A small helical binder against a mycobacterial DUF1330 protein

The target is a DUF1330 domain-containing protein from Mycobacteriaceae, and the binder is a 68-residue miniprotein.

Target sequence: MHIVPTPQAAEAMVTAMPPGPFVMLNLYRIREVADYSANPELAPPAPVSGRELFERYAAGMESALAKVGAERVFVADAGGCFIGPPEERWDVIQFVRYPSLEAFIALMSSEQVQADLPHRFAMLEDSRVIPMAERPLA

Starting binder: MDRAKRLAEILDLFEYAASGMDPDEMEEVLEGDFPDIEDEIRAIGDPEAEEAFREVRRRVKERLDRAR

The two are predicted to dock like this:
Amino acid sequence: MHIVPTPQAAEAMVTAMPPGPFVMLNLYRIREVADYSANPELAPPAPVSGRELFERYAAGMESALAKVGAERVFVADAGGCFIGPPEERWDVIQFVRYPSLEAFIALMSSEQVQADLPHRFAMLEDSRVIPMAERPLA
Amino acid sequence: MDRAKRLAEILDLFEYAASGMDPDEMEEVLEGDFPDIEDEIRAIGDPEAEEAFREVRRRVKERLDRAR
Repeated sequence: MHIVPTPQAAEAMVTAMPPGPFVMLNLYRIREVADYSANPELAPPAPVSGRELFERYAAGMESALAKVGAERVFVADAGGCFIGPPEERWDVIQFVRYPSLEAFIALMSSEQVQADLPHRFAMLEDSRVIPMAERPLA
Repeated sequence: MDRAKRLAEILDLFEYAASGMDPDEMEEVLEGDFPDIEDEIRAIGDPEAEEAFREVRRRVKERLDRAR
């Protein structure tokens, strides 16, 4: 399960990131039922599906992204691999363009993202977050 | 100042990461990675960077204490 960066990966990203815009790849595996065991004080009175919680989370993030000049540039529902391990599944794939590393750090440090983290951890079974250098199309 | 800015950015991402760590992982970061960053910040001698470091460490320590 990978839902936060390691210290080593965080340092590597800050050290290696060139100036200017980049795109963040997000792969999400979403729980059937949200799991608030790590934050029981925030648990809803009845179980909520992970997908329902994800849709609320994603809708709330639009304004936070806009505040730092970021935008979601691709979103897709997905599933199992055509080529890959038969058990591997990613439910949502998302690309977010950030104008700079500073914008990304500002988002991660914002009050809105910080307040949303317990809900993000409740809905995600696994994730990948990969910074990418966008290439021009030939 | 690029070095102080880079260390501050690394610290912010460490705090973000700590929000999803278990208590043992948070303790390892507080005892290992944070002292290393503290040494670099002291070498710079910037009082604002030193205060920012202490604030991040305090918040991560509070998170650890709540999780135990």

The site on the target comprises a loop bearing Val4 and Pro5, a helix running from Pro7 to Thr15, and helical residues between Leu101 and Phe121. It is largely nonpolar, with acidic groups at Glu11 and Glu102, and the binder meets it mainly with its first helix. All structures and mutational effects described here come from computation, not measurement.

The first variant combines Lys5Asn, Arg6Trp, Glu9Met and Asp33Val. In the starting design, Lys5 pairs with target Glu102, Arg6 rests on target Val14, Glu9 on target Val14 and Ile105, and Asp33 on target Pro7. The variant is dropped, as it is predicted to bind far worse. It has no reliable docked position, so the cause cannot be traced.

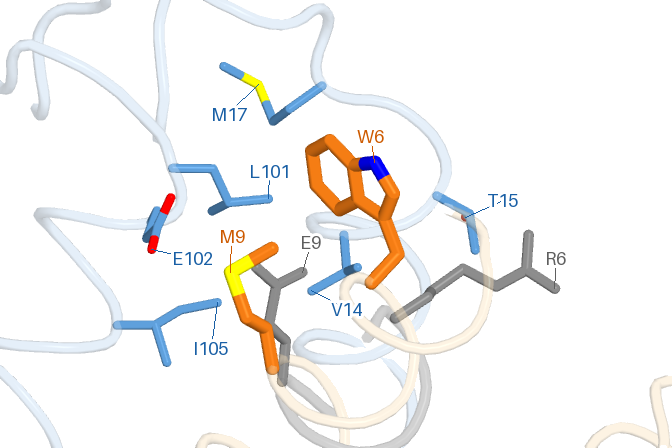
Glu9Met and Arg6Trp near target Val14, Glu102 and Ile105, with old side chains gray, new ones orange and target residues blue. These views use one predicted model apiece and draw its polar contacts as dashes; some don't hold up in repeat predictions, and the text doesn't count them.

The next carries Arg6Lys, Ser19Gly, Asp36Arg and Phe53Tyr. Arg6 lies on target Val14 and Ser19 on target Phe121, while Asp36 and Phe53 make no lasting contact. The predicted strength of binding grows, and this becomes the running best. Lys6 still covers Val14, Gly19 only grazes Phe121, and Tyr53 stays off the interface. Arg36, on the second helix, forms a salt bridge with target Glu11. Trading an acid for a base opposite a glutamate plausibly helps, though the four changes are not separated.

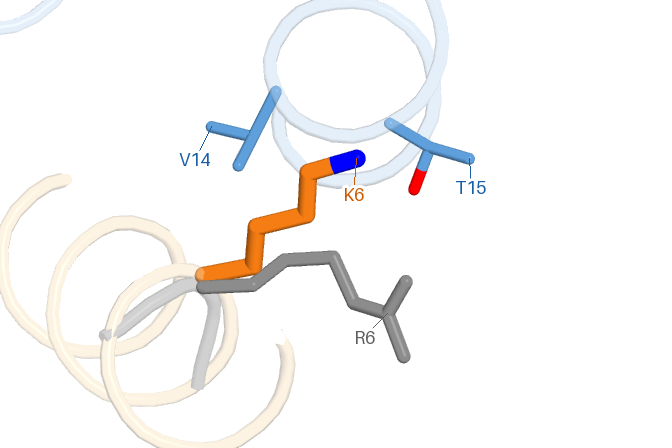
Arg6Lys beside target Val14 and Thr15.

Glu9Gln and Asp12Leu replace two acids, Glu9 lying against target Val14 and Ile105, and Asp12 against Ile105. There is reason to expect that the pair makes binding stronger, and both join the running best. Gln9 keeps the old contacts and adds target Leu101, while Leu12 sits on Ile105. Burying a carboxylate against hydrocarbon costs hydration energy, so neutral side chains probably suit this patch better.

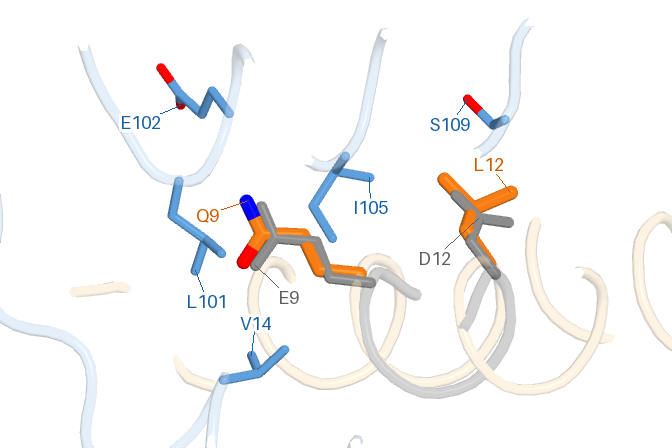
Glu9Gln and Asp12Leu among target Val14, Leu101 and Ile105.

Lys5Arg, Ile10Arg and Val29Leu come next. Ile10 lies against target Glu11 and Val14, whereas Lys5 only brushes target Glu102 and Val29 target Pro7. The variant loses much of its predicted affinity. Yet Arg10 forms a salt bridge with Glu11 and Leu29 settles on Pro7, although binder Lys6 loses a hydrogen bond to the backbone of target Thr15. The new ion pair may not repay the cost of putting a charge beside Val14.

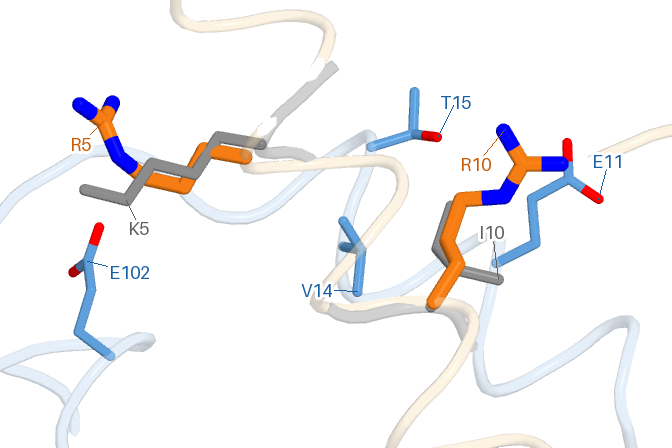
Ile10Arg and Lys5Arg with target Glu11, Val14 and Glu102.

Another variant joins Lys5Arg to Arg36Ser and Ile37Leu. Lys5 is marginally in touch with target Glu102, Arg36 pairs with target Glu11, and Ile37 skims that same glutamate. Evaluated by computation, the combination hurts binding badly. Arg5 gains a salt bridge to Glu102, but Ser36 and Leu37 lose touch with the target. The bridge to Glu11 seems the more valuable one.

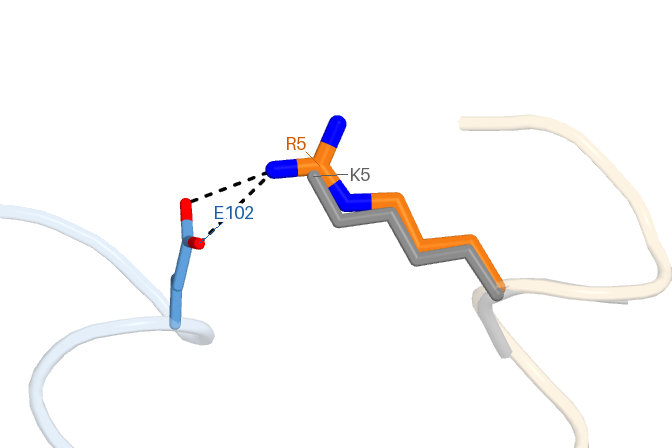
Lys5Arg opposite target Glu102.

Lys5Asn, Gln9Tyr and Ala17Leu alter the first helix, where Lys5 grazes target Glu102, Gln9 meets target Val14, Leu101 and Ile105, and Ala17 rests on target Pro5. In silico, they should lower affinity sharply. Asn5 makes no contact, Tyr9 extends to Glu102, and Leu17 spreads from target Val4 to Pro7, while binder Asp33 leaves Pro7. The larger side chains touch more but may prevent the helix from seating closely.

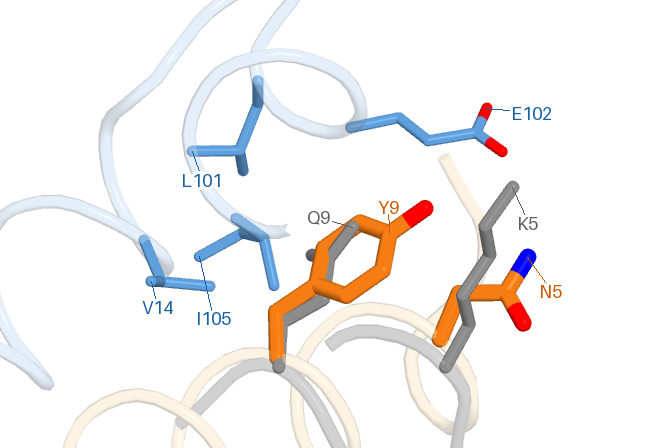
Gln9Tyr and Lys5Asn near target Val14, Leu101, Glu102 and Ile105.

Leu13Tyr and Tyr16Leu change the middle of the interface. Leu13 sits among target Ala10, Ile105 and Met108, and Tyr16 among target Val4, Pro5, Met108, Val113 and Leu117. This variant is set aside, with far weaker predicted binding. No dependable arrangement of the complex emerges. Both positions remain largely hydrophobic, which suggests that shape matters at one or both.

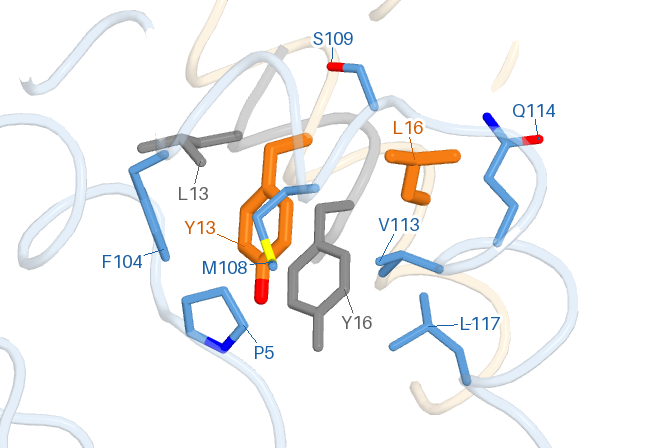
Tyr16Leu and Leu13Tyr near target Pro5, Met108, Val113 and Leu117.

Asp2Glu and Lys5Arg both conserve charge. Asp2 is off the interface, and Lys5 just reaches target Glu102. The computed strength of binding persists, about unchanged, and the running best stands. Neither new residue holds a contact. Arginine at position 5 thus appears tolerable, and the earlier losses that included it more likely stem from its companions.

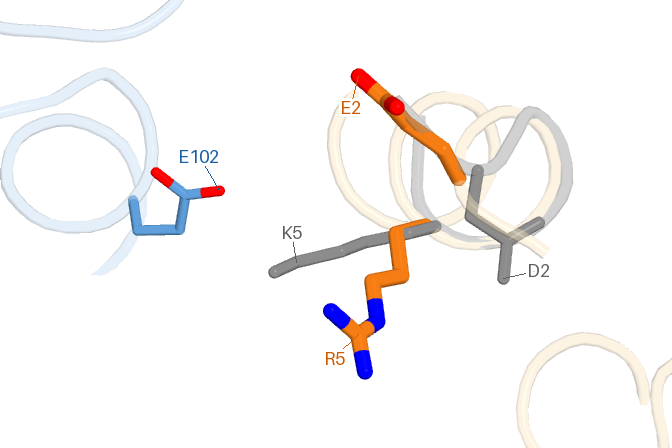
Lys5Arg and Asp2Glu, with target Glu102.

Lys5Tyr and Arg36Tyr replace two bases, Lys5 lightly touching target Glu102 and Arg36 bridging to target Glu11. They are expected to make binding much weaker. Tyr5 lies on Glu102 and hydrogen bonds to it, but Tyr36 scarcely reaches Glu11, and binder Lys6 loses its bond to target Thr15. A neutral ring is probably a poor substitute for the charge at position 36.

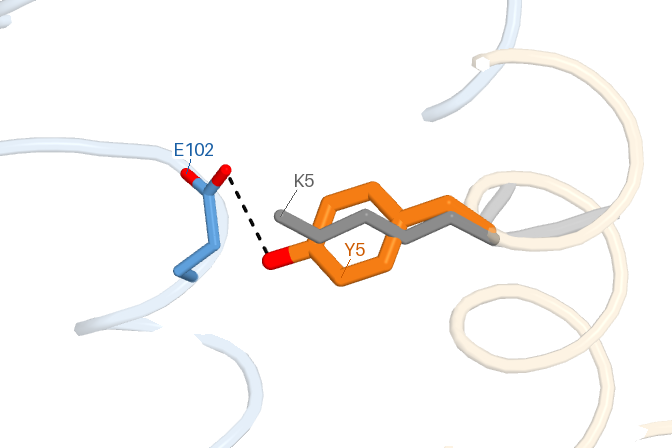
Lys5Tyr next to target Glu102.

Lys5Arg returns with Glu15Asp, Ala17Gly and Asp33His. Lys5 and Glu15 merely brush target Glu102 and Gln114, respectively, while Ala17 lies on target Pro5 and Asp33 on target Pro7. The variant loses a great deal of modelled affinity. Arg5 pairs with Glu102, and Asp15 and His33 keep the old contacts, but Gly17 hardly reaches Pro5. Binder Leu13 also loses target Met108, and Tyr16 loses target Val4. Glycine removes a methyl group and favors helices less than alanine, which may loosen the central packing.

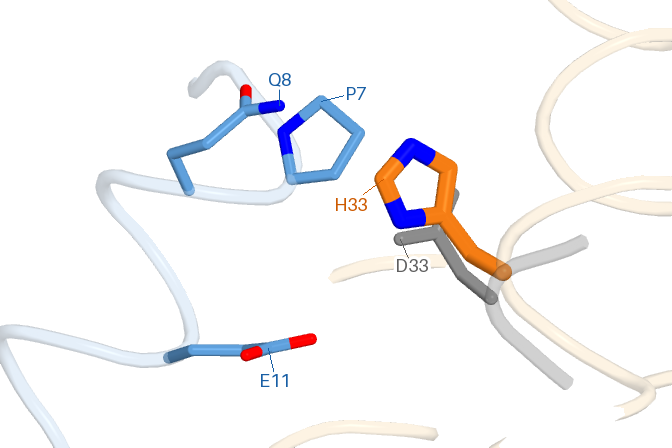
Asp33His near target Pro7, Gln8 and Glu11.

Tyr16Val and Asp33Ser shorten two side chains. Tyr16 spans the nonpolar surface from target Val4 to Leu117, and Asp33 touches target Pro7. In the model, the pair greatly harms binding. Val16 retains target Pro5 and Met108 but gives up Val4, Val113 and Leu117, and Ser33 is out of contact. Valine is likely too short to fill the space of the ring.

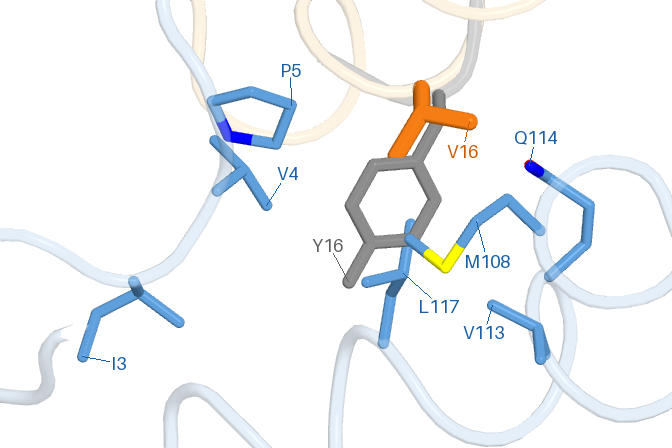
Tyr16Val amid target Val4, Pro5, Met108, Val113 and Leu117.

Arg3Asn and Gly20Phe act at the margins, where Arg3 skims target Glu11 and Thr15, and Gly20 skims target Val4, Leu117 and Phe121. In silico, affinity should fall steeply. Asn3 loses contact, while Phe20 presses against those nonpolar neighbors of Gly20, and binder Asp33 leaves target Pro7. The added packing does not explain the loss, although crowding or the removal of a positive charge might.

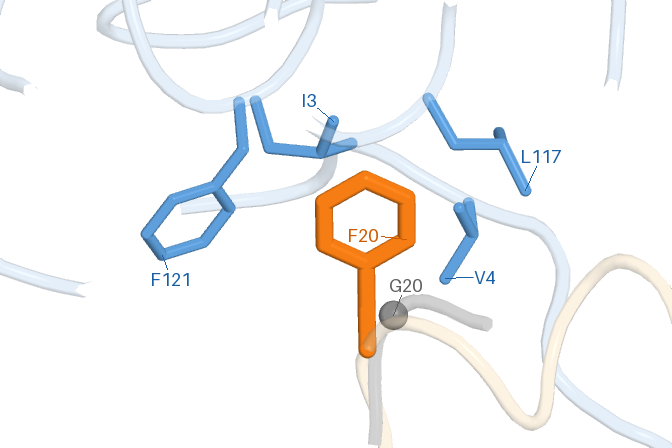
Gly20Phe facing target Val4, Leu117 and Phe121.

The following variant has Phe14Trp, Val29Met and Arg58Ala. Phe14 lies on target Pro7, Val29 barely reaches it, and Arg58 is away from the interface. The variant is a keeper, predicted to bind better, and becomes the running best. Trp14 covers Pro7 and target Glu11 and hydrogen bonds to the Pro7 backbone. Met29 also closes on Pro7, binder Asp33 withdraws from it, and Ala58 makes no contact. An indole offers both a broad face and a hydrogen bond donor, so it and the longer methionine may enclose the proline more effectively.

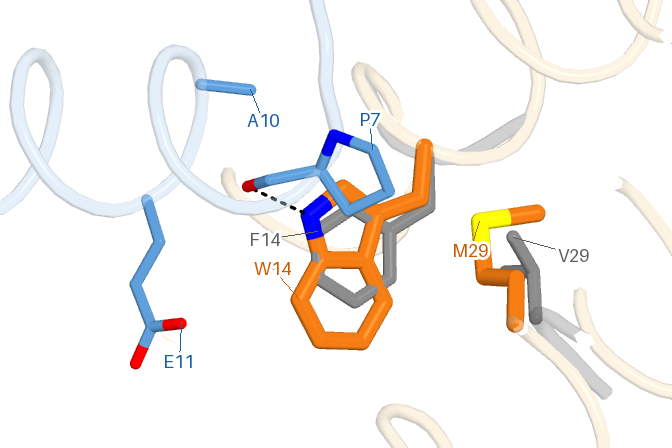
Phe14Trp and Val29Met around target Pro7, Ala10 and Glu11.

Gln9Leu, Trp14Lys, Glu15Asn and Tyr16Leu are then combined. Gln9 contacts target Val14, Leu101 and Ile105, Trp14 holds target Pro7, Glu15 grazes target Gln114, and Tyr16 occupies its nonpolar site. The predicted strength of binding shrinks greatly. Leu9 loses Leu101, Leu16 loses target Val4 and Val113, and Asn15 remains marginal. Lys14 trades the backbone hydrogen bond for a salt bridge to target Glu11, which apparently cannot offset the loss of both aromatic rings.

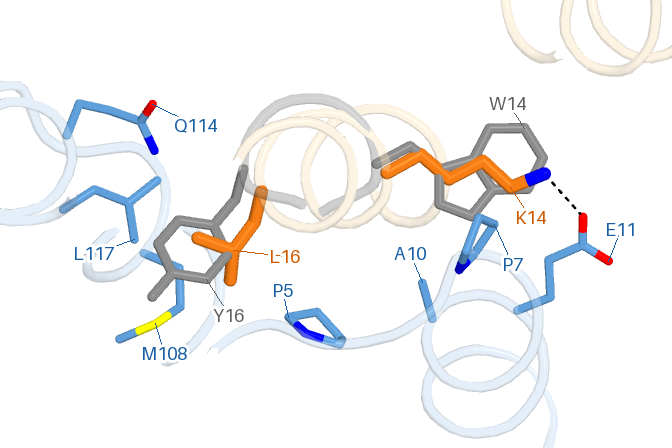
Tyr16Leu and Trp14Lys with target Pro5, Pro7, Glu11 and Met108.

Next are Lys5Asn, Glu15Gly, Tyr16Phe and Arg36Gln. In the running best, Lys5 and Arg36 pair with target Glu102 and Glu11, respectively, Glu15 brushes target Gln114, and Tyr16 reaches from target Val4 to Leu117. There is reason to expect weaker binding, though the decline is moderate. Both salt bridges disappear and Gly15 stays peripheral, but Phe16 keeps all the tyrosine's partners except Val4. Binder Asp33 also gains a hydrogen bond to target Gln8. Retaining a similar ring may limit the damage.

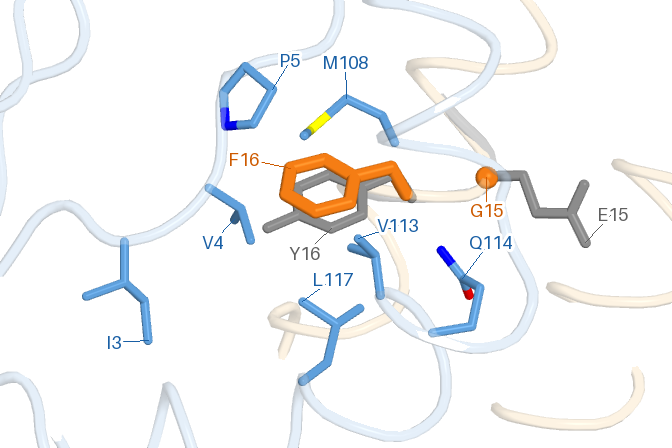
Tyr16Phe and Glu15Gly near target Val4, Met108, Gln114 and Leu117.

Another set is Leu12Tyr, Trp14Met, Gly20Trp and Met21Asn. Leu12 lies on target Ile105 and Ser109, Trp14 and Met21 on target Pro7, and Gly20 close to target Val4, Leu117 and Phe121. The variant is computed to lose much affinity. Tyr12 gives up Ser109, Met14 lacks the hydrogen bond, and Asn21 leaves Pro7, while Trp20 meets Leu117 and target Pro118. The thinner cover over Pro7 is one likely contributor.

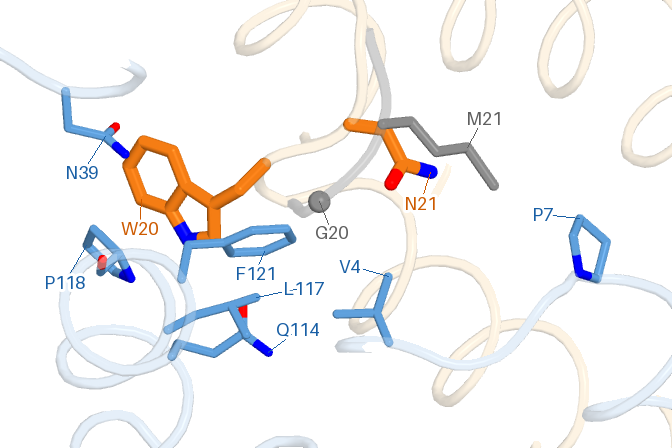
Gly20Trp and Met21Asn near target Pro7, Leu117, Pro118 and Phe121.

Gln9Lys, Glu15Met, Tyr16Trp and Asp33Arg are made together. Gln9 and Tyr16 occupy their nonpolar patches around target Ile105 and Met108, while Glu15 skims target Gln114 and Asp33 target Pro7 and Gln8. In the prediction, these changes hurt binding severely. The binder shifts, none of the new residues keeps a steady contact, and the Arg36 bridge to target Glu11 breaks. Tryptophan may be too large at position 16, or lysine unwelcome at 9.

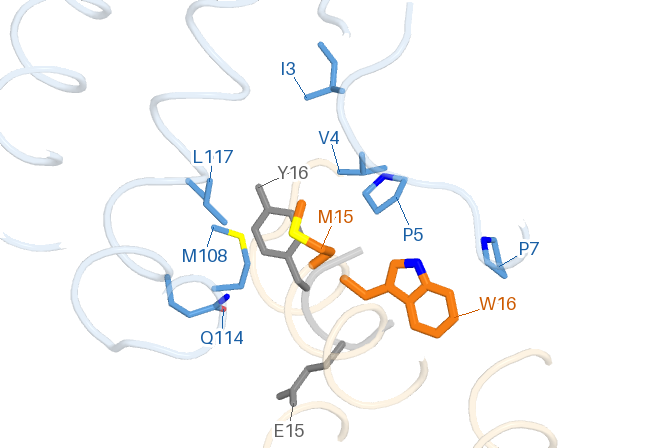
Tyr16Trp and Glu15Met near target Pro5, Met108, Gln114 and Leu117.

Arg3Lys, Met29Val and Ile37Pro follow. Met29 rests on target Pro7, Arg3 grazes target Glu11 and Thr15, and Ile37 grazes Glu11. In silico, they should reduce affinity greatly. All three positions lose contact, and binder Trp14 loses its hydrogen bond to Pro7. Valine already served at position 29 in earlier leading designs, so suspicion falls more on the proline, which may distort the second helix.

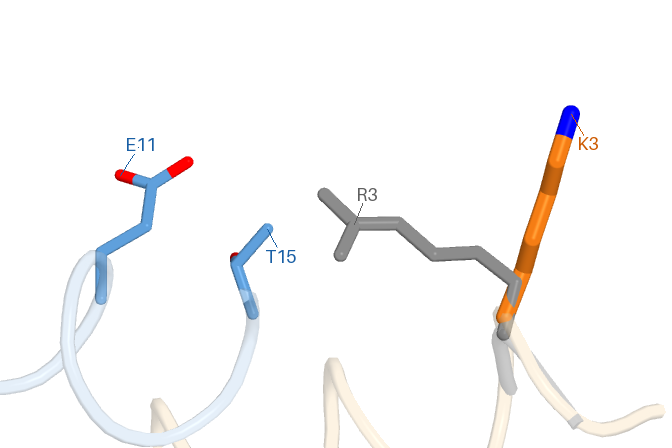
Arg3Lys near target Glu11 and Thr15.

Leu13Met, Ala17Lys, Gly19Pro and Gly20Val also arrive as a group. Leu13 contacts target Ala10, Ile105 and Met108, Ala17 contacts target Pro5, and both glycines lie loosely by target Leu117 and Phe121. The variant is dropped, its predicted binding being far worse. The model cannot place it with confidence, leaving the cause open, though a lysine against Pro5 and a proline in the helix are both plausible liabilities.

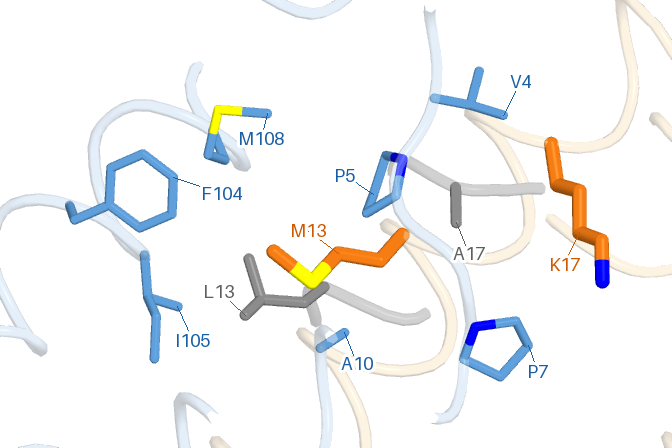
Leu13Met and Ala17Lys near target Pro5, Ala10, Ile105 and Met108.

The best design overall carries Arg6Lys, Glu9Gln, Asp12Leu, Phe14Trp, Ser19Gly, Val29Met, Asp36Arg, Phe53Tyr and Arg58Ala. It is predicted to bind far better than the starting design, with a confidently modelled interface.

Final binder: MDRAKKLAQILLLWEYAAGGMDPDEMEEMLEGDFPRIEDEIRAIGDPEAEEAYREVRARVKERLDRAR

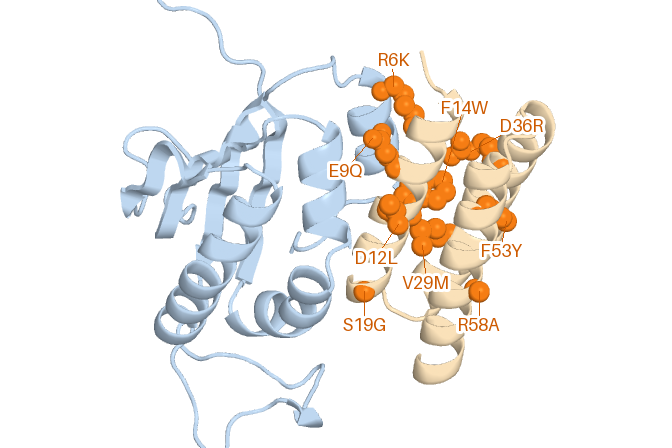
The whole final complex, with the target pale blue, the binder pale orange and side chains that differ from the start as orange spheres.

The predictions favor a binder whose first helix fits the target's nonpolar surface closely, with Ile10 against target Val14, Leu13 against target Ala10, Ile105 and Met108, and Tyr16 reaching from target Pro5 to Leu117. They favor uncharged Gln9 and Leu12 over target Ile105, and Trp14, Met21 and Met29 around target Pro7, with the tryptophan bonded to its backbone. At the edge, they favor Arg36 opposite target Glu11, while the pairing of Lys5 with target Glu102 is less consistent. Because the mutations came in groups, each of these preferences is an inference. The predictions argue against charges on the nonpolar face, bulk in place of Ala17 or Gly20, a much smaller or larger residue at position 16, and prolines within the helices. Extra contacts alone do not assure better predicted binding.